Biochemist: The target is a GreA/GreB transcription elongation factor C-terminal domain-containing protein from Bacillaceae.

Target sequence: MSHKSYFAEQLQLIDTNFQELKSLYLSSTPLKERDQNFLSSYINELKSYLDIEVSGPIPKVFIGTKVTVMFDGDDDTEDYYICLPKQSDPDAGCISFLSPVGRQLLLRKVDDNVLLNTPAGSLPVTIKSITFAENLILQR

Starting minibinder: SKRTPREYVRRALREAEELARQGKAIKAMRLLFMTQHIRSDDPEVKDLIEEAIRLFRRIERAAQ

Predicted complex (target, then binder):
Amino acid sequence: MSHKSYFAEQLQLIDTNFQELKSLYLSSTPLKERDQNFLSSYINELKSYLDIEVSGPIPKVFIGTKVTVMFDGDDDTEDYYICLPKQSDPDAGCISFLSPVGRQLLLRKVDDNVLLNTPAGSLPVTIKSITFAENLILQR
Amino acid sequence: SKRTPREYVRRALREAEELARQGKAIKAMRLLFMTQHIRSDDPEVKDLIEEAIRLFRRIERAAQ
Repeated sequence: MSHKSYFAEQLQLIDTNFQELKSLYLSSTPLKERDQNFLSSYINELKSYLDIEVSGPIPKVFIGTKVTVMFDGDDDTEDYYICLPKQSDPDAGCISFLSPVGRQLLLRKVDDNVLLNTPAGSLPVTIKSITFAENLILQR
Repeated sequence: SKRTPREYVRRALREAEELARQGKAIKAMRLLFMTQHIRSDDPEVKDLIEEAIRLFRRIERAAQ
């Protein structure tokens, strides 16, 4: 399955389930972090990517991408597979796009500096790469 | 790996304490950070996640 084909199918899934996903977003996102345009901004960015005729690197963090990050002050990297809520598996590094970390990584670009916040605390990271999450396309 | 949520968080706590003793504070905090994605209705798992939050903060303070 091509990367563009996967994201085209994702766009249709989000359009079909827009209200349900919006409801999940609102229930999982603290008031101070809520963006009324979160899903519409995501859809627009995904459409822009799909409109590019020539295949190229994935420009931003999307659902279905593997995001490699470097934590400031550390000497190695960590991979996060950004997924739909039902696909979440922290043991495998699969985190929902609606989780604290997933939300904060979505739509970010390579070389972005991001301060990841959770109830435990904050850790600054730099996004090192964004690639297609081959393992997620086999999940149901 | 197919660890239960309880096993996952308990292992994270043990490994984070060991990493902190080795002076690897950031690696310890990364490990505890991942517990924040665990969803469970089990009260014991919720208590372990709270313990992970407290350990994260303790390691962070000690590293400043």

Structural biologist: Every structure and outcome here is a computational prediction, and none is an experimental measurement.

Biochemist: What does Phe56→Tyr do in the binder's third helix?

Structural biologist: It is predicted to impair binding, so Phe56 stays. Tyrosine keeps phenylalanine's contacts with target Ala120, Gly121 and Leu123 and adds a hydrogen bond to the Ser122 backbone. That bond may not repay the cost of stripping water from the hydroxyl.

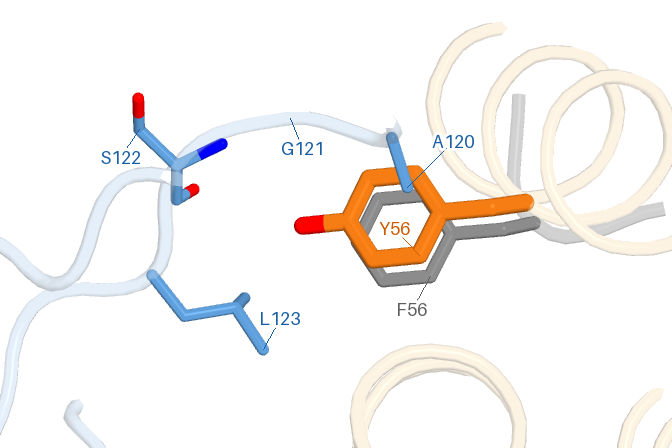
Phe56→Tyr beside target Ala120, Gly121, Ser122 and Leu123, with the old side chain gray, the new orange and the target blue. In every panel, a dashed line is a polar contact in that particular model; the text counts only contacts that most of the models share.

Biochemist: And Phe33→Leu, in the second helix?

Structural biologist: This mutant is superior by the score and becomes the baseline. Phenylalanine lies against target Val101, Leu116, Thr118 and Leu123, while leucine retains only Val101 and Thr118. A smaller hydrophobic group may fit this largely nonpolar patch more comfortably.

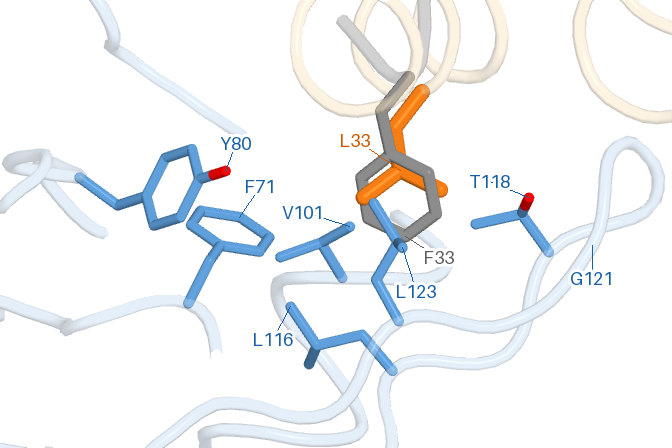
Phe33→Leu with target Val101, Leu116, Thr118 and Leu123.

Biochemist: What about His37→Leu, one turn along?

Structural biologist: It is predicted to improve binding and joins Leu33 in the baseline. Histidine's hydrogen bond to target Ser99 disappears, but leucine still meets Ile95 and Val101, and binder Leu33 now reaches target Leu123. Those greasy neighbors probably favor an aliphatic side chain over a polar ring.

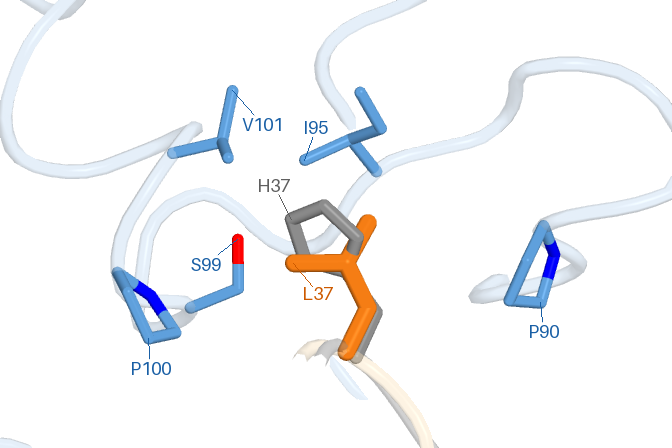
His37→Leu near target Ile95, Ser99 and Val101.

Biochemist: How does Gln36→Leu fare next door?

Structural biologist: It is inferior by the score, so glutamine remains. Gln36 lies along target Thr118 and the loop residues Pro119 and Ala120, whereas leucine touches only Thr118. Binder Leu37 also loses target Val101, suggesting a disturbance beyond the substituted position.

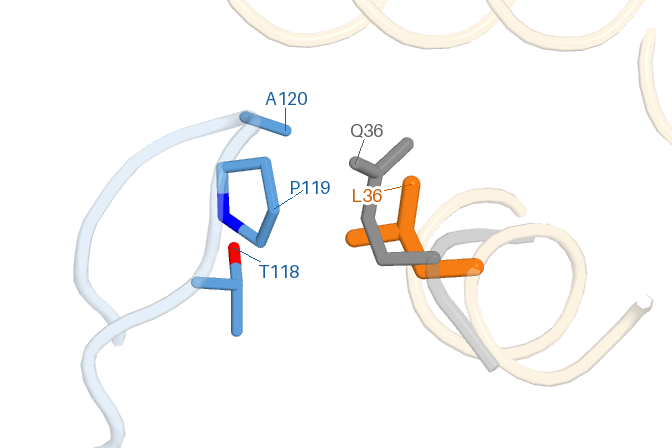
Gln36→Leu beside target Thr118, Pro119 and Ala120.

Biochemist: And Ile53→Val, in the third helix?

Structural biologist: It is level with the baseline, which keeps isoleucine. The shorter valine gives up target Pro119 but holds Ala120, so that extra reach seems to matter little.

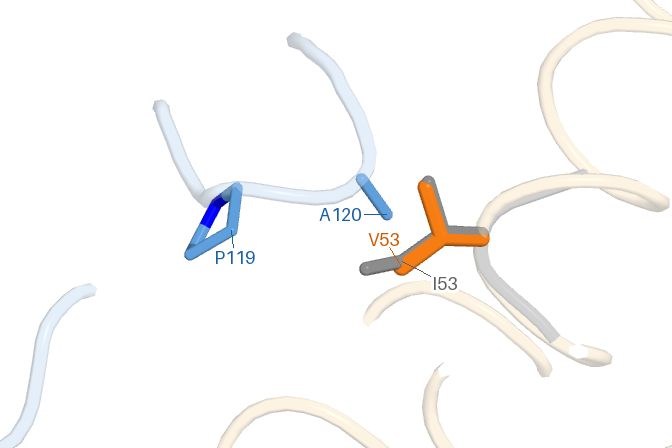
Ile53→Val facing target Pro119 and Ala120.

Biochemist: What happens with Ile38→Trp, late in the second helix?

Structural biologist: The substitution is predicted to impair binding and is dropped. Tryptophan rests against target Pro90, which isoleucine only grazes. However, binder Leu37 loses target Val101, and binder Arg57 loses its hydrogen bond to the target's Ala120 backbone. The bulky ring may unsettle its neighbors.

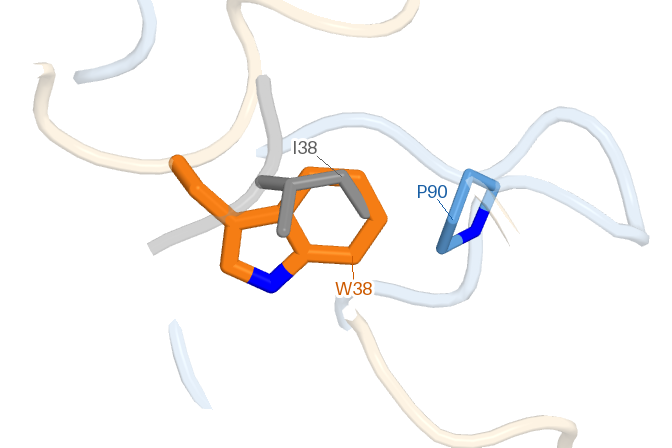
Ile38→Trp next to target Pro90.

Biochemist: Back in the third helix, what about Phe56→Met?

Structural biologist: It is far inferior by the score. Methionine keeps target Ala120 and Leu123 but loses Gly121, and binder Leu33 slips off target Leu116 and Leu123. Phe56 stays, its flat, wholly nonpolar ring apparently suiting this surface better than a flexible chain or a phenol.

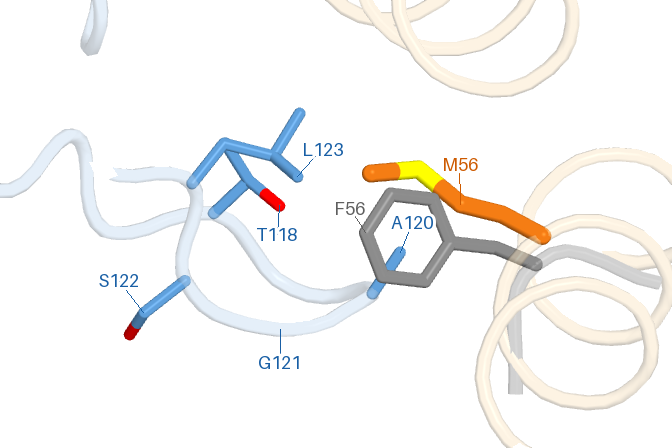
Phe56→Met with target Ala120, Gly121 and Leu123.

Biochemist: And Met34→Phe, midway along the second helix?

Structural biologist: Predicted binding is about unchanged, and methionine is kept. Both residues touch target Tyr80 and Ile95, with phenylalanine exchanging Pro90 for Val101. One set of hydrophobic contacts seems as useful as the other.

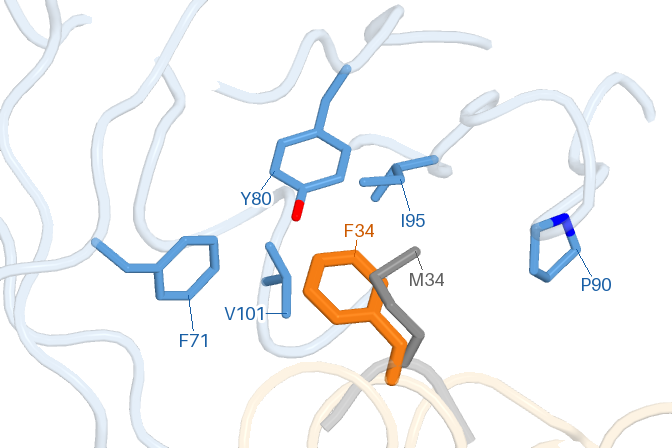
Met34→Phe among target Tyr80, Pro90, Ile95 and Val101.

Biochemist: What does Gln36→Tyr do?

Structural biologist: It is predicted to impair binding greatly, so Gln36 stays. Tyrosine holds target Pro119 but loses Thr118 and Ala120, and binder Leu33 parts from target Leu116. A rigid ring probably cannot follow the loop as glutamine does.

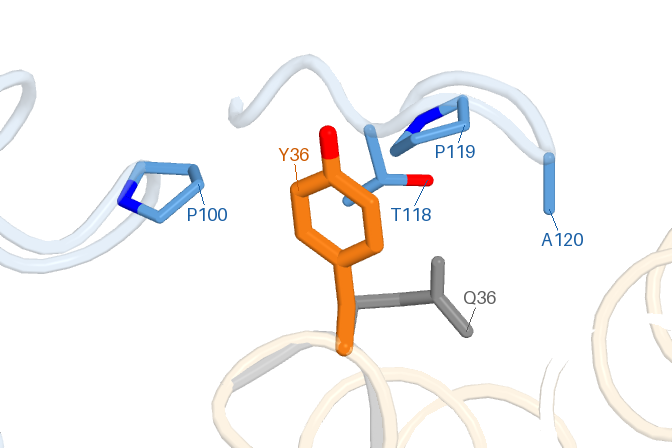
Gln36→Tyr beside target Thr118, Pro119 and Ala120.

Biochemist: And Arg39→Tyr, at the end of the second helix?

Structural biologist: This mutant is superior by the score and becomes the baseline. Arginine only brushes target Pro100, whereas tyrosine settles against Pro90, and aromatic rings often pair well with proline.

The whole binder also shifts. Its Lys2 gains a hydrogen bond to the target's Ser88 backbone and its Leu33 reaches target Ala120 and Gly121, while its Lys27 loses a salt bridge to target Asp74. The gain may owe as much to this repositioning as to the ring's own contact.

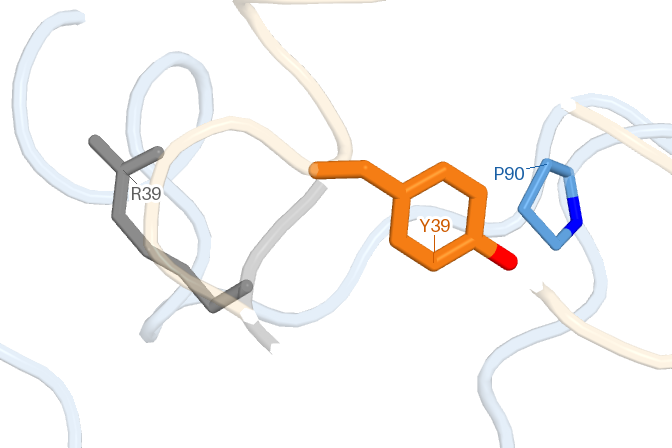
Arg39→Tyr near target Pro90, with the old binder laid onto the new pose.

Biochemist: What about Ser40→Glu, in the loop that follows?

Structural biologist: It is inferior by the score, so serine remains. Either residue touches target Pro119, but with glutamate, binder Gln36 loses that proline and binder Asp41 loses target Pro30. A longer, charged side chain may crowd this corner.

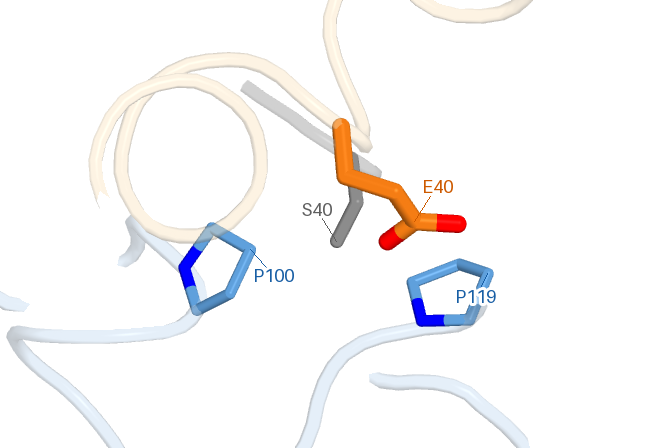
Ser40→Glu near target Pro100 and Pro119.

Biochemist: How does Ile38→Gln compare with the baseline?

Structural biologist: It is predicted to impair binding and is set aside. In the shifted pose, isoleucine contacts target Pro90 and Ile95, while glutamine keeps only Ile95. Together with the tryptophan result, this suggests a preference for a compact hydrophobic residue.

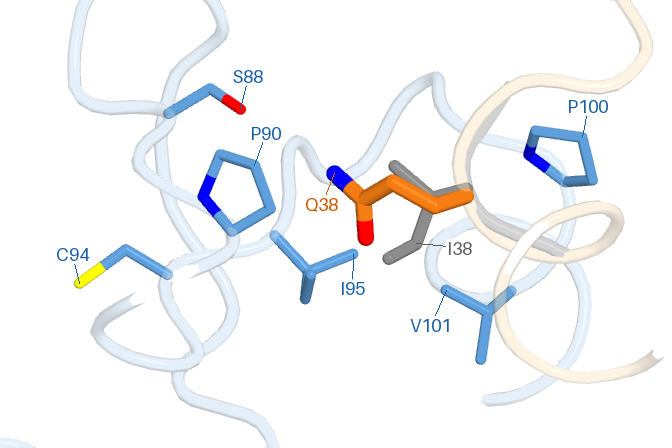
Ile38→Gln with target Pro90 and Ile95.

Biochemist: And Arg11→Glu, in the first helix?

Structural biologist: The score is essentially unchanged, and arginine stays. It only skims target Asp91, and glutamate makes no lasting contact. Binder Arg3 gains a backbone hydrogen bond to that aspartate. Position 11 is probably too peripheral for its charge to matter much.

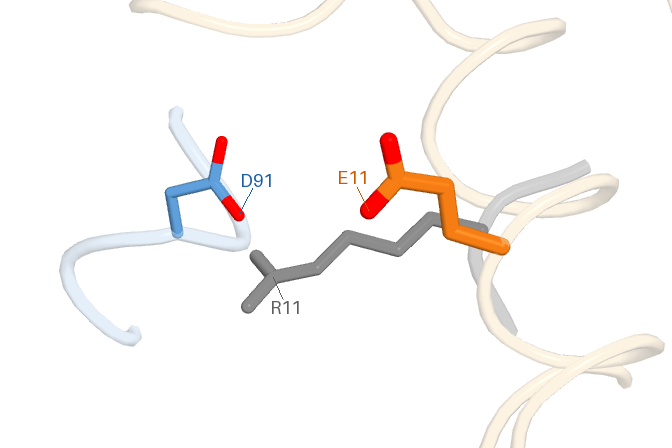
Arg11→Glu near target Asp91.

Biochemist: What comes of Leu37→Tyr?

Structural biologist: It is far inferior by the score, so Leu37 stays. Leucine now nestles among target Val101, Leu116 and Thr118, with a hydrogen bond between its backbone and Val101's. With tyrosine, the binder cannot be placed reliably, so its contacts are unknown. Like histidine, it may be a polar ring ill suited to a snug hydrophobic site.

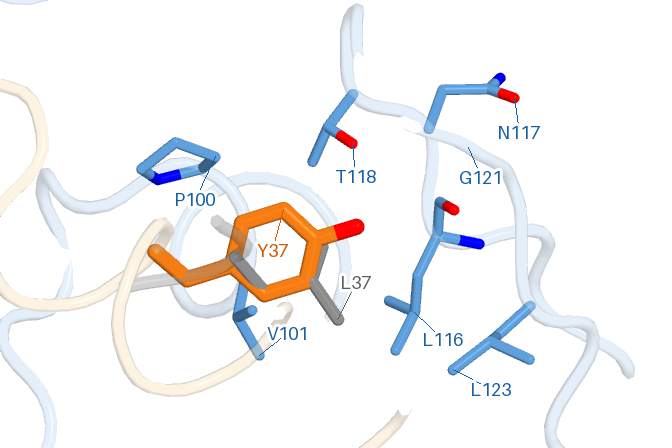
Leu37→Tyr with target Val101, Leu116 and Thr118.

Biochemist: And Tyr39→Lys?

Structural biologist: Lysine is predicted to impair binding and is not kept. It leaves target Pro90 and only grazes Ser28. The binder shifts again, recovering its Lys27 salt bridge to target Asp74 but losing its Lys2 hydrogen bond and the Leu33 contacts with target Ala120 and Gly121. That reverses much of what came with tyrosine.

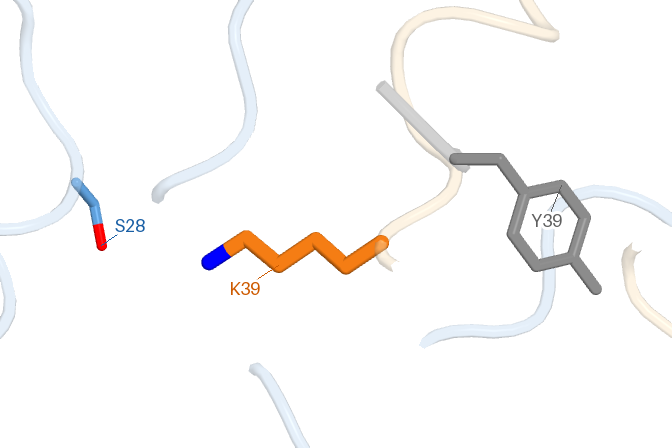
Tyr39→Lys near target Ser28, with the old binder laid onto the new pose.

Biochemist: What about Tyr39→Leu?

Structural biologist: It too is inferior by the score, and tyrosine remains. Leucine finds no stable partner in place of target Pro90, and binder Lys2 loses target Ser88 and Asp89. Hydrophobicity alone seems insufficient here, so the ring's shape or reach probably matters.

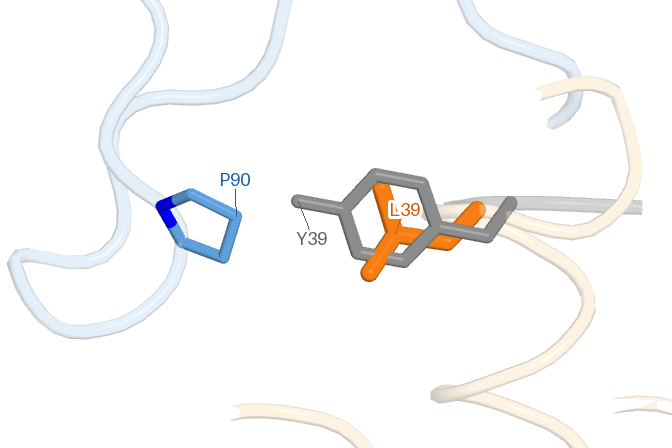
Tyr39→Leu near target Pro90.

Biochemist: How does Met34→Leu fare?

Structural biologist: It roughly ties with the baseline, which keeps Met34. In this pose methionine touches target Phe71 and Glu78, and leucine trades Glu78 for Leu123. Again the position appears to accept different hydrophobic shapes.

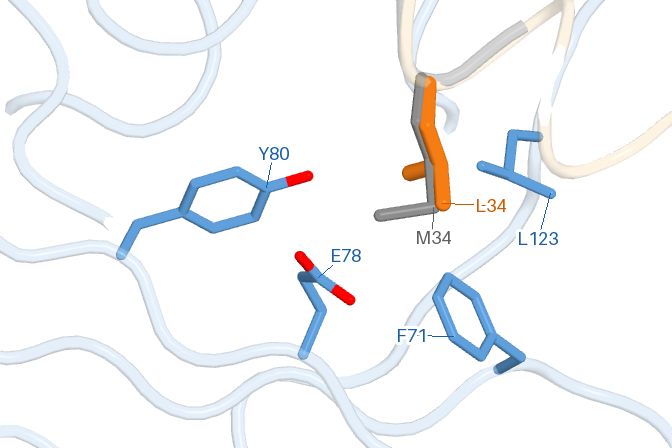
Met34→Leu among target Phe71, Glu78 and Leu123.

Biochemist: And Arg57→Tyr, in the third helix?

Structural biologist: Predicted binding hardly changes, so arginine stays. Both side chains lie against target Ala120, and tyrosine adds a hydrogen bond to its backbone. The contacts do not explain why that brings no gain.

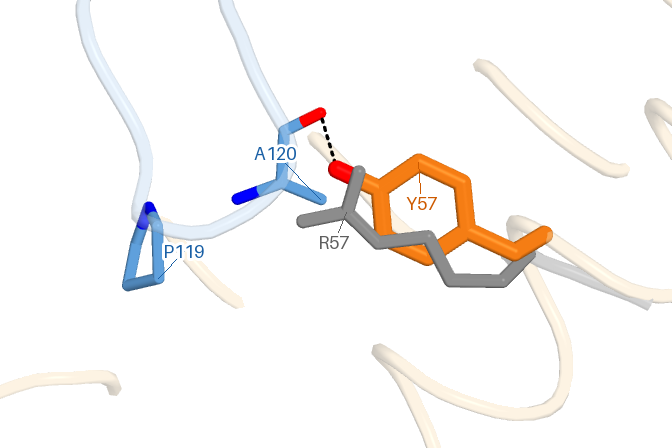
Arg57→Tyr beside target Pro119 and Ala120.

Biochemist: What does Gln36→Lys do?

Structural biologist: It is predicted to impair binding severely and is discarded. In this baseline, glutamine hydrogen-bonds to target Thr118 and the Ala120 backbone while touching Pro119. Lysine stays against Thr118 and Ala120 but loses the bonds and the proline. A slender, neutral amide seems to fit this loop better than leucine, tyrosine or lysine.

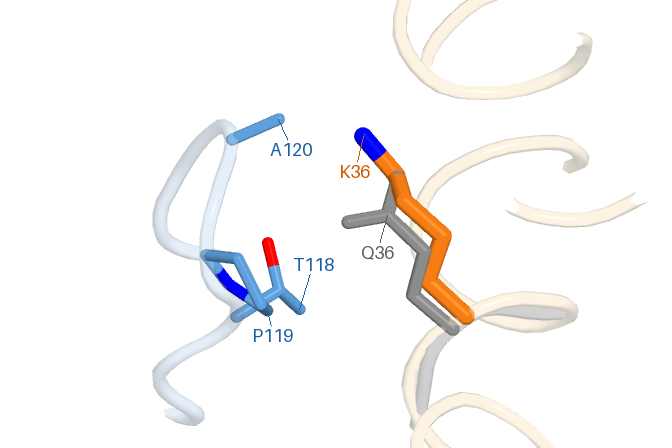
Gln36→Lys with target Thr118, Pro119 and Ala120.

Biochemist: Which design comes out best overall?

Structural biologist: The one carrying Phe33→Leu, His37→Leu and Arg39→Tyr. It is far superior to the starting design by the score, and its interface is predicted with confidence.

Final minibinder: SKRTPREYVRRALREAEELARQGKAIKAMRLLLMTQLIYSDDPEVKDLIEEAIRLFRRIERAAQ

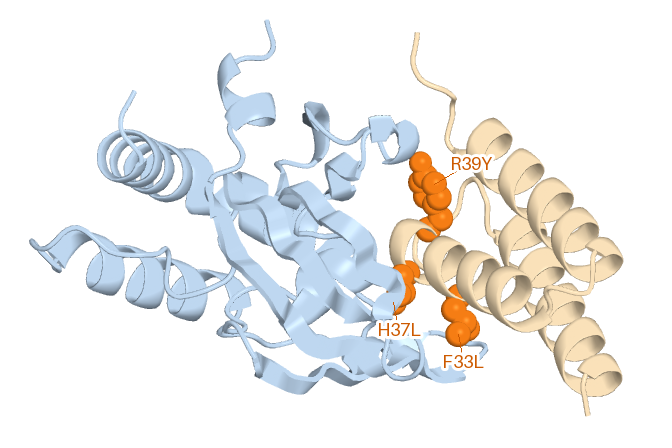
The final complex, with the target pale blue, the binder pale orange and side chains that differ from the start as orange spheres.

Biochemist: So what does this target want from a binder?

Structural biologist: The predictions favor an interface centered on the binder's second helix. Leucines at 33 and 37 cover the target's patch around Val101, Leu116, Thr118 and Leu123. Gln36 supplies hydrogen bonds at Thr118 and Ala120, while a compact hydrophobic Ile38 and an aromatic Tyr39 meet target Pro90. Phenylalanine is preferred at 56, beside target Ala120, and serine at 40.

Around this core, binder Arg3 forms a salt bridge with target Asp91, binder Arg30 with Asp74 and Asp76, and binder Asp41 with Arg103, though no substitution tests these pairs. Binder positions 11, 34, 53 and 57 tolerate the substitutions tried.

The predictions disfavor replacing Gln36 or Phe56, polar rings at 37, bulk or polarity at 38, nonaromatic residues at 39 and glutamate at 40. They also show that an added hydrogen bond or a larger side chain need not help if the surrounding fit is no better.